# A nanobody against a RelE/ParE family toxin

A phenylalanine sits in a loop just beyond a helix of the target, offering its aromatic ring to a binder. The target is a type II toxin-antitoxin system RelE/ParE family toxin from Sphingosinicellaceae, possibly a single domain of it, and the binder is a 121-residue nanobody. All structures and binding outcomes here come from computation, and none has been measured.

Target sequence: MPRLRLTAATRRDLDAIYDHGFVTFGQATADRYAAMLVATAQSLLAFPLMGPEVPGRNPPLRRFSAESHVIYYRPDADGILVTRVLHARMATRGRV

Starting nanobody: QVQLQESGGGLVQAGGSLRLSCAASGRTFSILNMGWFRQAPGTEREFVAAINWIVGITYYADSVKGRFTISIDKAKNTVYLQMNSLKPEDTAVYYCAAGVELSSGRKEYYWGQGTQVTVSS

Computed backbone of the complex, before any changes:
Amino acid sequence: MPRLRLTAATRRDLDAIYDHGFVTFGQATADRYAAMLVATAQSLLAFPLMGPEVPGRNPPLRRFSAESHVIYYRPDADGILVTRVLHARMATRGRV
Amino acid sequence: QVQLQESGGGLVQAGGSLRLSCAASGRTFSILNMGWFRQAPGTEREFVAAINWIVGITYYADSVKGRFTISIDKAKNTVYLQMNSLKPEDTAVYYCAAGVELSSGRKEYYWGQGTQVTVSS
């Protein structure tokens, strides 16, 4: 049975995203955004090839943009492991 | 257990449009996700578009955003891919994919046989 697994770092990323959304836009908006991120991760579990590979990573790391954030994940025999969820602006800063 | 039947492929001139369809059929199941992938000769299969069936969120590869639109007809268990402003680079075999939940609660993933899309210059 393929499984969606999250690193400790990912769990912290998601908590911070929710808290920011709650404070900035209120509970309804934060709940909808969190549900969108979960739905996206489930789609990646179903179709691990949706996200392109991040160049130069071993084992292969993939990424997928979901609104303002980028989900980083590794497909494996057990499903996918989500390693980080970073704001899109933060996700591009380390590539230069 | 579940079959995916694609249709709508063919030959079209650059700048033209095609609409692909993929119907899911079989014994008791619920669709969770459907999507489209493509593969040109000598390349790996690449993601084109997907839709989360329950929530309705759509996803697109950057190379097709603004030109392709994924949509569904839940009553017919069918996903569509409207392909506009086609380019020779879109030439590929297009595969339908579906993630489903069976009556047992087991989640399974299916691929269609593929349909050829050829875009001539």

Numbering runs sequentially along each chain, without an antibody numbering scheme. That phenylalanine is target Phe47, and in the starting model the binder's Asn33, Phe37, Ala50 and Ala97 gather around it. The binder has its own Phe47, which rests against target Met50 and Phe64. Binder Tyr59 lies along the helix at target Thr40 and Ser43, while CDR3 reaches the target's N-terminus. Each variant is made from the running best and compared with it.

## Phenylalanine in place of Ala97, methionine in place of Arg106

Introduced into the starting design, these CDR3 replacements produce a large predicted loss in binding. Ala97 originally touches target Phe47, and Arg106 lies against target Met1. The variant cannot be placed reliably, so its contacts are unknown. A ring at 97 may crowd the target's own ring, but either change could be responsible.

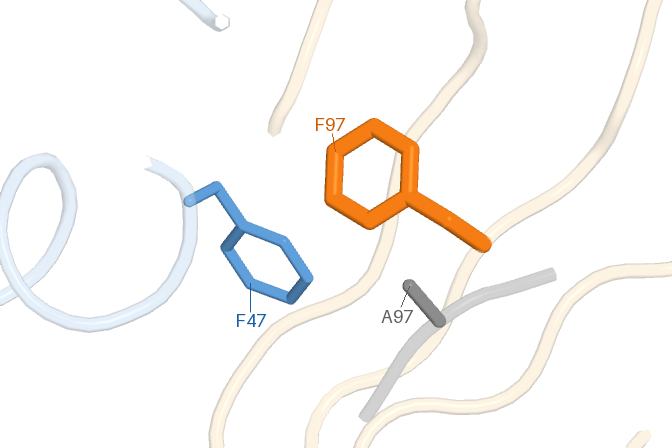
Phenylalanine in place of Ala97 beside target Phe47, with the old side chain gray, the new one orange and target residues blue. The close-ups each come from a single predicted structure, whose polar contacts are dashed; a bond that most other predictions lack is treated as absent in the text.

## Tryptophan in place of Met34, valine in place of Arg106

The model says that tryptophan at 34 in CDR1, together with valine at 106, weakens the interface. Met34 only grazes target Phe47 beforehand, and no dependable complex emerges afterward. Tryptophan might disturb the nanobody's own packing, or valine might be too short to reach target Met1 as arginine does.

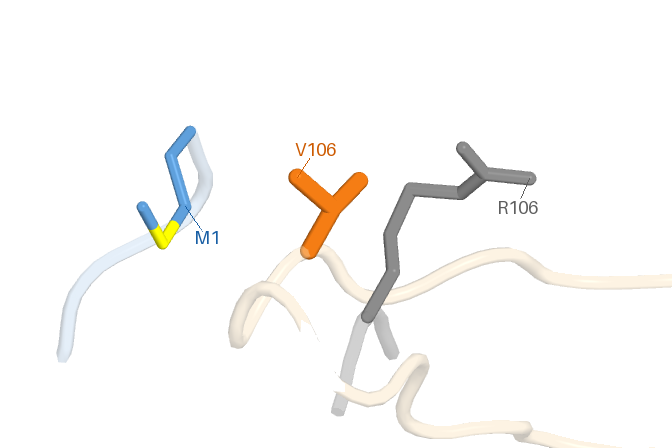
Valine in place of Arg106, with target Met1.

## Leucine in place of Ala50, arginine in place of Gly105

With leucine at 50 in CDR2 and arginine at 105 in CDR3, the binding outlook is likely neutral. Leucine keeps alanine's contact with target Phe47 and extends to target Met50. Arg105 finds no lasting partner, whereas glycine brushed target Met1, and binder Asn33 loses its hydrogen bond to target Ser43. These changes may simply cancel, and the starting design stays.

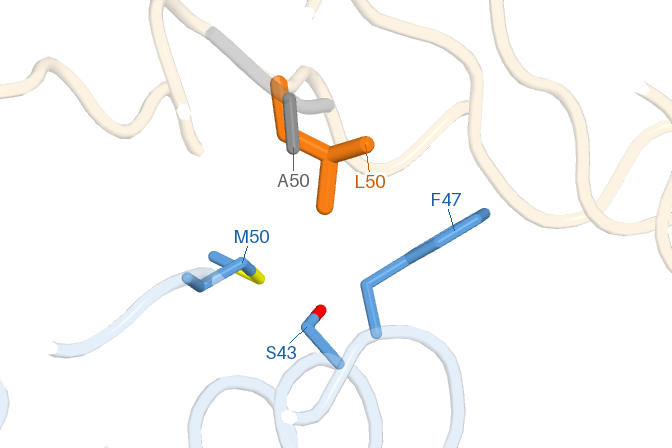
Leucine in place of Ala50, with target Ser43, Phe47 and Met50.

## Threonine in place of Asn33

Introduced into the running best, this CDR1 replacement produces no net change in predicted binding. Threonine still meets target Phe47 but gives up asparagine's contact with target Ala46 and its hydrogen bond to target Ser43. Binder Asn52 and Tyr59 now bond to that serine, and binder Lys107 reaches target Pro2. The serine's hydroxyl apparently accepts other partners just as well. Threonine is not retained.

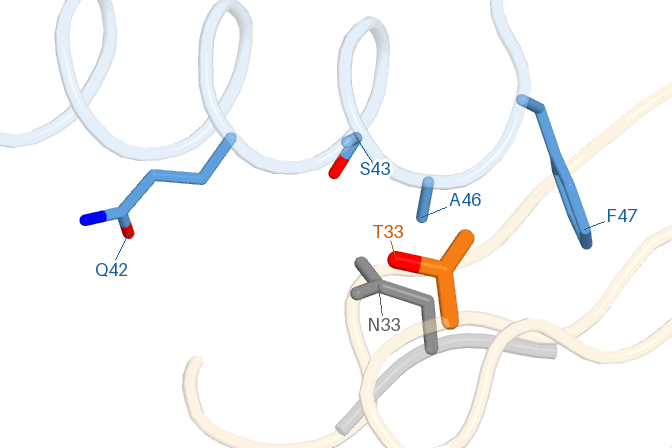
Threonine in place of Asn33, with target Gln42, Ser43, Ala46 and Phe47.

## Aspartate in place of Ala98, phenylalanine in place of Tyr109

This CDR3 pair, the model says, greatly weakens the interface. Ala98 starts at the fringe of target Phe47, and Tyr109 rests on target Pro2 and Ala46. The variant's position is uncertain. A carboxylate near such a nonpolar patch could be costly to bury, though the missing tyrosine hydroxyl may also matter.

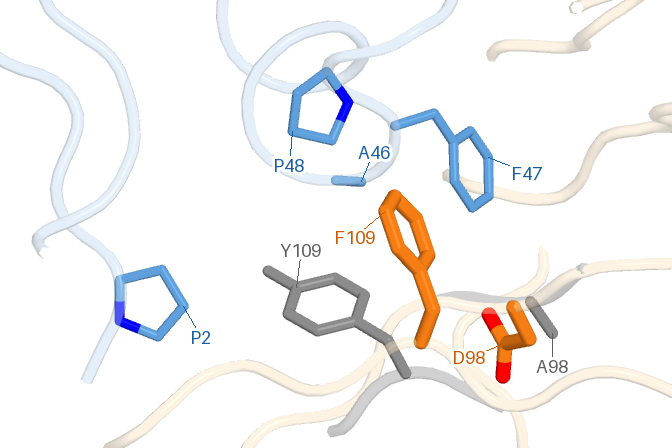
Phenylalanine in place of Tyr109 and aspartate in place of Ala98, laid onto the earlier design's pose, with target Pro2, Ala46, Phe47 and Pro48.

## Phenylalanine in place of Tyr59, leucine in place of Arg106

For phenylalanine at 59 in CDR2 with leucine at 106, the binding outlook is likely negative. Tyr59 hydrogen-bonds to target Thr40, including its backbone, and lies against target Ser43, Met50 and Phe64. Phenylalanine keeps the ring but cannot make those bonds. With no trustworthy complex, I cannot separate that from the loss of the arginine beside target Met1.

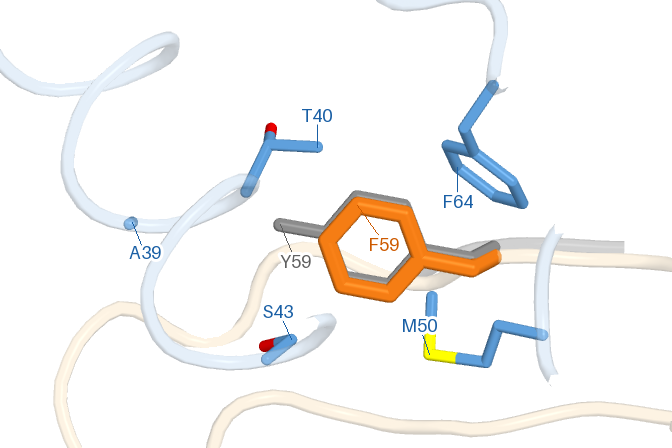
Phenylalanine in place of Tyr59, with target Ala39, Thr40, Ser43, Met50 and Phe64.

## Methionine in place of Asn33, threonine in place of Tyr59

Introduced together, these replacements produce a large loss in predicted binding. Both original residues hydrogen-bond to the target helix, and without them the model settles on no clear arrangement. Threonine is probably too short to span target Thr40 and Phe64, while methionine may be too long beside target Phe47.

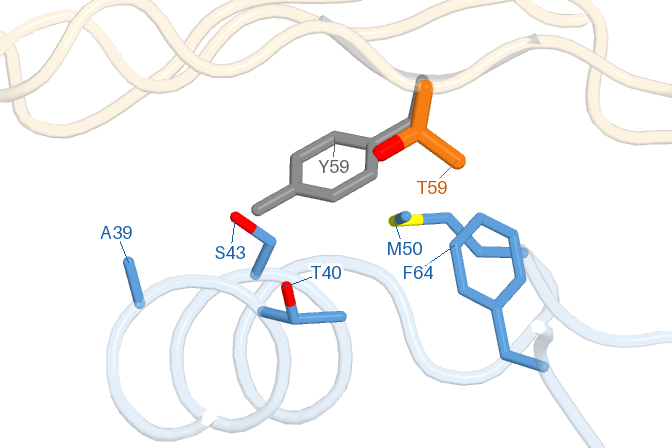
Threonine in place of Tyr59, laid onto the earlier design's pose, with target Ala39, Thr40, Ser43, Met50 and Phe64.

## Serine in place of Gly35, threonine in place of Ile57

The model says serine at 35 in CDR1 with threonine at 57 in CDR2 sharply weakens the interface. Gly35 lies at the edge of target Phe47, and Ile57 covers target Met36. The new contacts cannot be read with confidence. Serine may take up room the ring needs, and threonine offers the methionine less hydrocarbon.

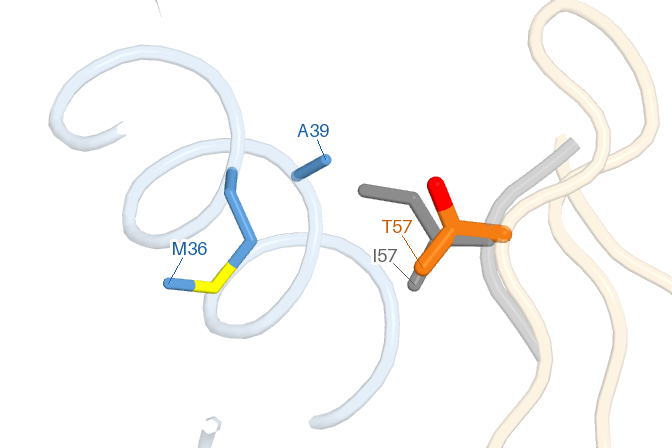
Threonine in place of Ile57, laid onto the earlier design's pose, with target Met36 and Ala39.

## Aspartate in place of Asn52, asparagine in place of Arg106

With aspartate at 52 in CDR2 and asparagine at 106, the binding outlook is likely very negative. Asn52 sits lightly against target Ala39 and Ser43, and the variant has no well-defined binding position. Aspartate brings a charge to that helix face and cannot donate hydrogen bonds as the amide can. Arg106 is again replaced, so the cause remains open.

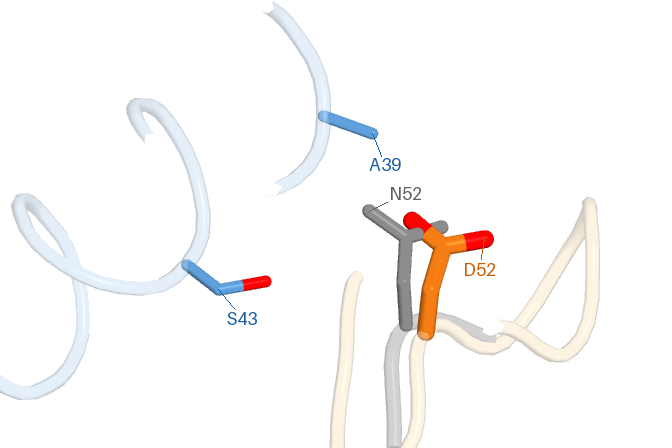
Aspartate in place of Asn52, laid onto the earlier design's pose, with target Ala39 and Ser43.

## Asparagine in place of Thr28, valine in place of Asn33

Introduced into the running best, these CDR1 replacements produce a predicted gain in binding, and both carry forward. Position 28 has no persistent target contact either way. Valine keeps the contacts with target Ala46 and Phe47, while binder Asn52 and Tyr59 take over bonding to target Ser43. Tyr59 loses its bond to the backbone of target Thr40. A nonpolar side chain plausibly suits this patch better than asparagine or threonine, but valine is not tested alone.

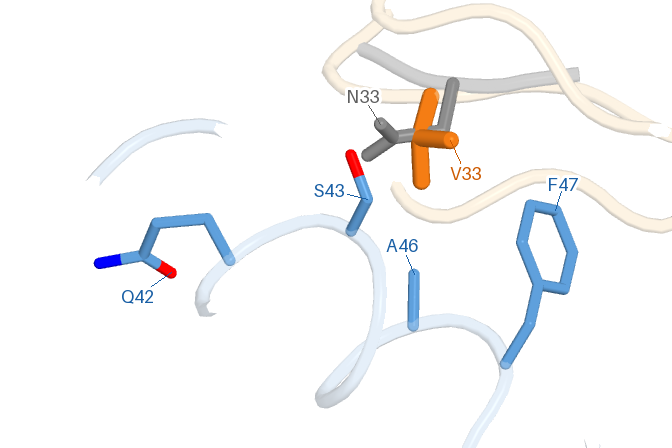
Valine in place of Asn33, with target Gln42, Ser43, Ala46 and Phe47.

## Glutamine in place of Tyr59

The model says glutamine at 59 leaves the interface about as strong as before. Like tyrosine, it bonds to target Ser43 and touches target Thr40, Met50 and Phe64. Binder Asn52 and Ile57 gain contact with target Ala39, while Val33 slips off target Ala46. Reach and a polar tip seem to matter more than aromaticity. The running best keeps tyrosine.

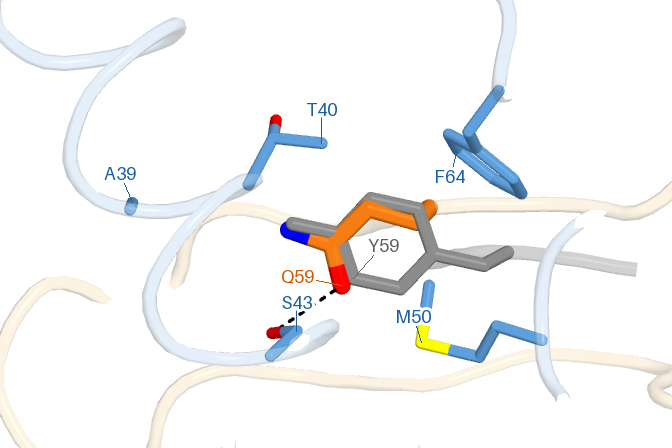
Glutamine in place of Tyr59, with target Ala39, Thr40, Ser43, Met50 and Phe64.

## Arginine in place of Tyr109

For arginine at 109, the binding outlook is likely very positive, and this variant becomes the running best. Tyrosine here bonds to the backbone of target Leu45 and touches target Ala46. Arginine bonds to the backbone of target Ala46 and lies against target Phe47. Carbonyls at a helix's C-terminal end often lack partners, so a positively charged donor probably fits especially well.

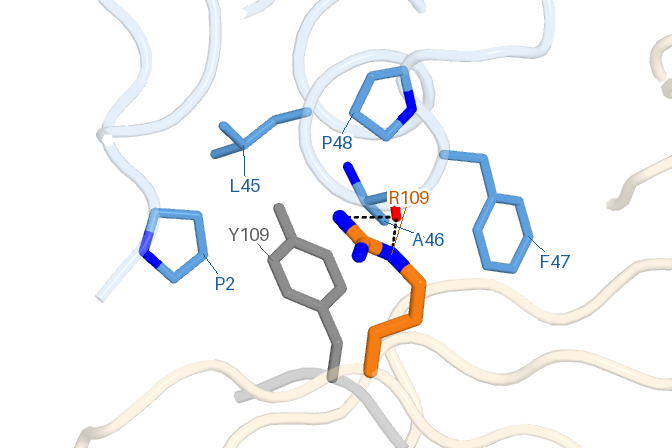
Arginine in place of Tyr109, with target Pro2, Leu45, Ala46, Phe47 and Pro48.

## Alanine in place of Val33, glycine in place of Asn52

Introduced into the running best, this pair produces a large predicted loss in binding. Val33 now covers target Ser43, Ala46 and Phe47, and Asn52 bonds to target Ser43 and the backbone of target Ala39. Trimming both leaves no convincing complex, presumably because packing and hydrogen bonds disappear together.

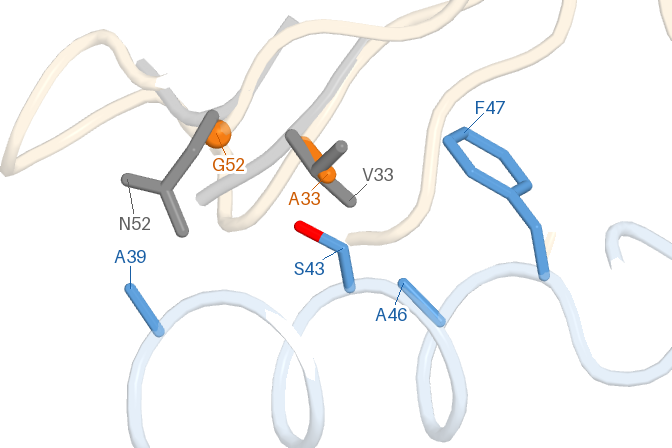
Alanine in place of Val33 and glycine in place of Asn52, with target Ala39, Ser43, Ala46 and Phe47.

## Arginine in place of Tyr59

The model says arginine at 59 severely weakens the interface. Tyrosine bridges target Thr40, Ser43, Met50 and Phe64, but with arginine the binder's placement becomes doubtful. Since glutamine is tolerated, losing the ring is unlikely to be the reason. More probably, arginine's charge or extra length fits poorly in this partly nonpolar spot.

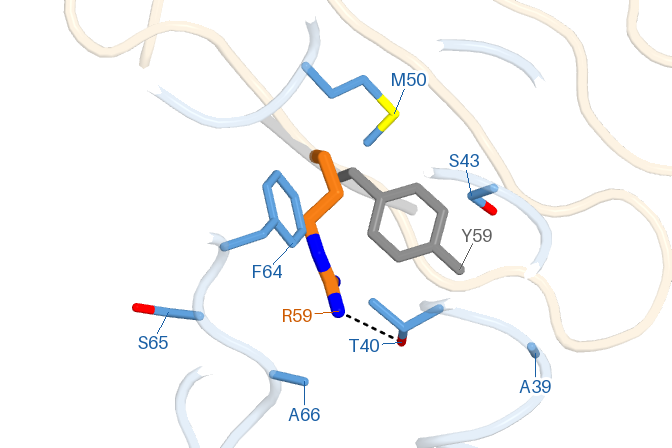
Arginine in place of Tyr59, with target Ala39, Thr40, Ser43, Met50, Phe64, Ser65 and Ala66.

## Glycine in place of Ala97

With glycine at 97, the binding outlook is likely neutral. Removing the methyl group nearly ends this position's contact with target Phe47. Binder Ala50 also loses touch with the ring, but binder Trp111 picks it up, which may compensate. Alanine stays.

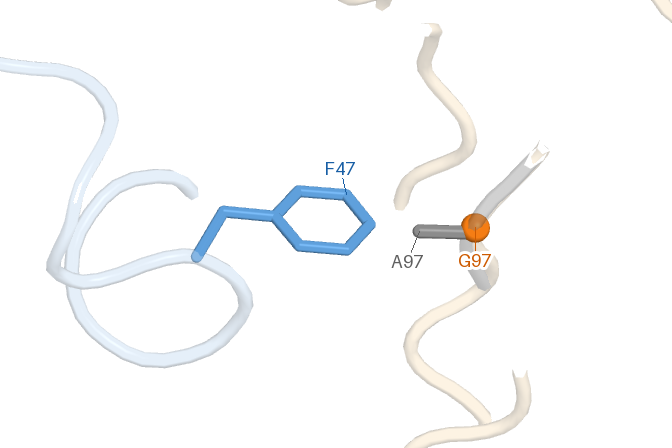
Glycine in place of Ala97, with target Phe47.

## Glutamine in place of Tyr59, phenylalanine in place of Gly99

Introduced into the running best, these replacements produce a gain in predicted binding, and both are kept. Gly99 in CDR3 only skims target Ala46 and Phe47, whereas phenylalanine settles against target Pro2 and Ala46. Gln59 preserves the bond to target Ser43. Binder Asn52 and Ile57 close on target Ala39, and binder Phe47 meets target Phe64, while Ala50 and Arg109 lose contact with target Phe47. Glutamine alone was neutral in an earlier design, which points toward the new ring, though the two may act together.

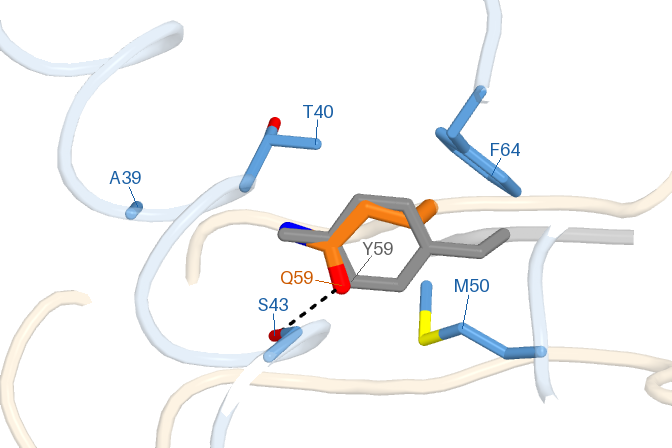
Glutamine in place of Tyr59, with target Ala39, Thr40, Ser43, Met50 and Phe64.

## Leucine in place of Ala50, serine in place of Ala97

The model says this pair greatly weakens the interface, so neither is kept. Ala50 only brushes target Ser43, while leucine reaches target Phe47 and Met50. Ser97 retains alanine's contact with target Phe47, and binder Trp111 joins in. These contacts do not explain the loss. A buried hydroxyl, or crowding by a leucine that an earlier design tolerated, is possible.

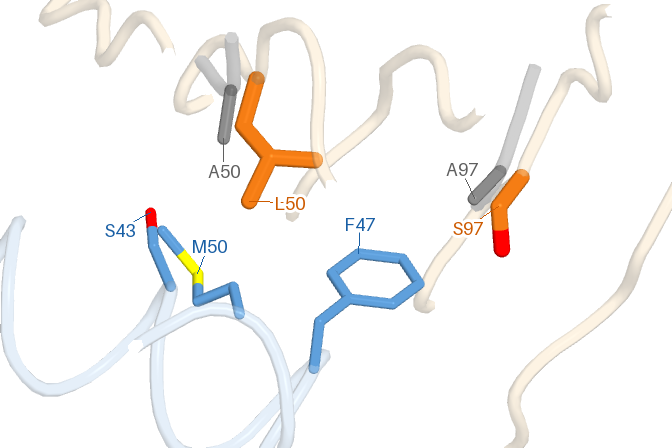
Leucine in place of Ala50 and serine in place of Ala97, with target Ser43, Phe47 and Met50.

## What this target wants from a binder

The best design overall carries Asn28, Val33, Gln59, Phe99 and Arg109. Its modelled interface is confident, and its predicted binding is far better than that of the start.

Final nanobody: QVQLQESGGGLVQAGGSLRLSCAASGRNFSILVMGWFRQAPGTEREFVAAINWIVGITQYADSVKGRFTISIDKAKNTVYLQMNSLKPEDTAVYYCAAFVELSSGRKERYWGQGTQVTVSS

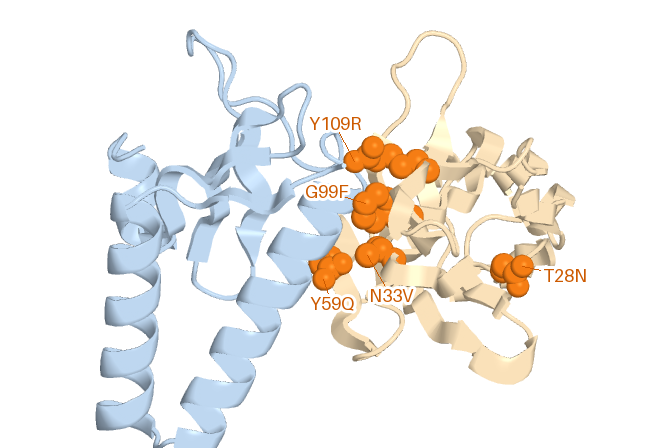
The final complex, with the target pale blue, the binder pale orange and side chains that differ from the start as orange spheres.

The predictions favor a nonpolar cradle for target Phe47, made of binder Val33, Phe37 and a small residue at 97, with binder Phe47 covering target Met50 and Phe64. Along the helix, they favor hydrophobic Ile57 against target Ala35, Met36 and Ala39, and neutral hydrogen-bonding side chains toward target Ser43: asparagine at 52, and glutamine or tyrosine at 59. At the helix end, Arg109 bonds to the backbone of target Leu45 and Ala46, and it is the clearest single improvement. Nearby, Phe99 and Lys107 cover target Pro2.

The predictions argue against arginine at 59. Less certainly, because these changes come only in pairs, they disfavor added bulk or polarity at 35, 97 and 98, aspartate at 52, trimming 33, 52, 57 or 59 to much smaller or less suitable side chains, and replacing Arg106.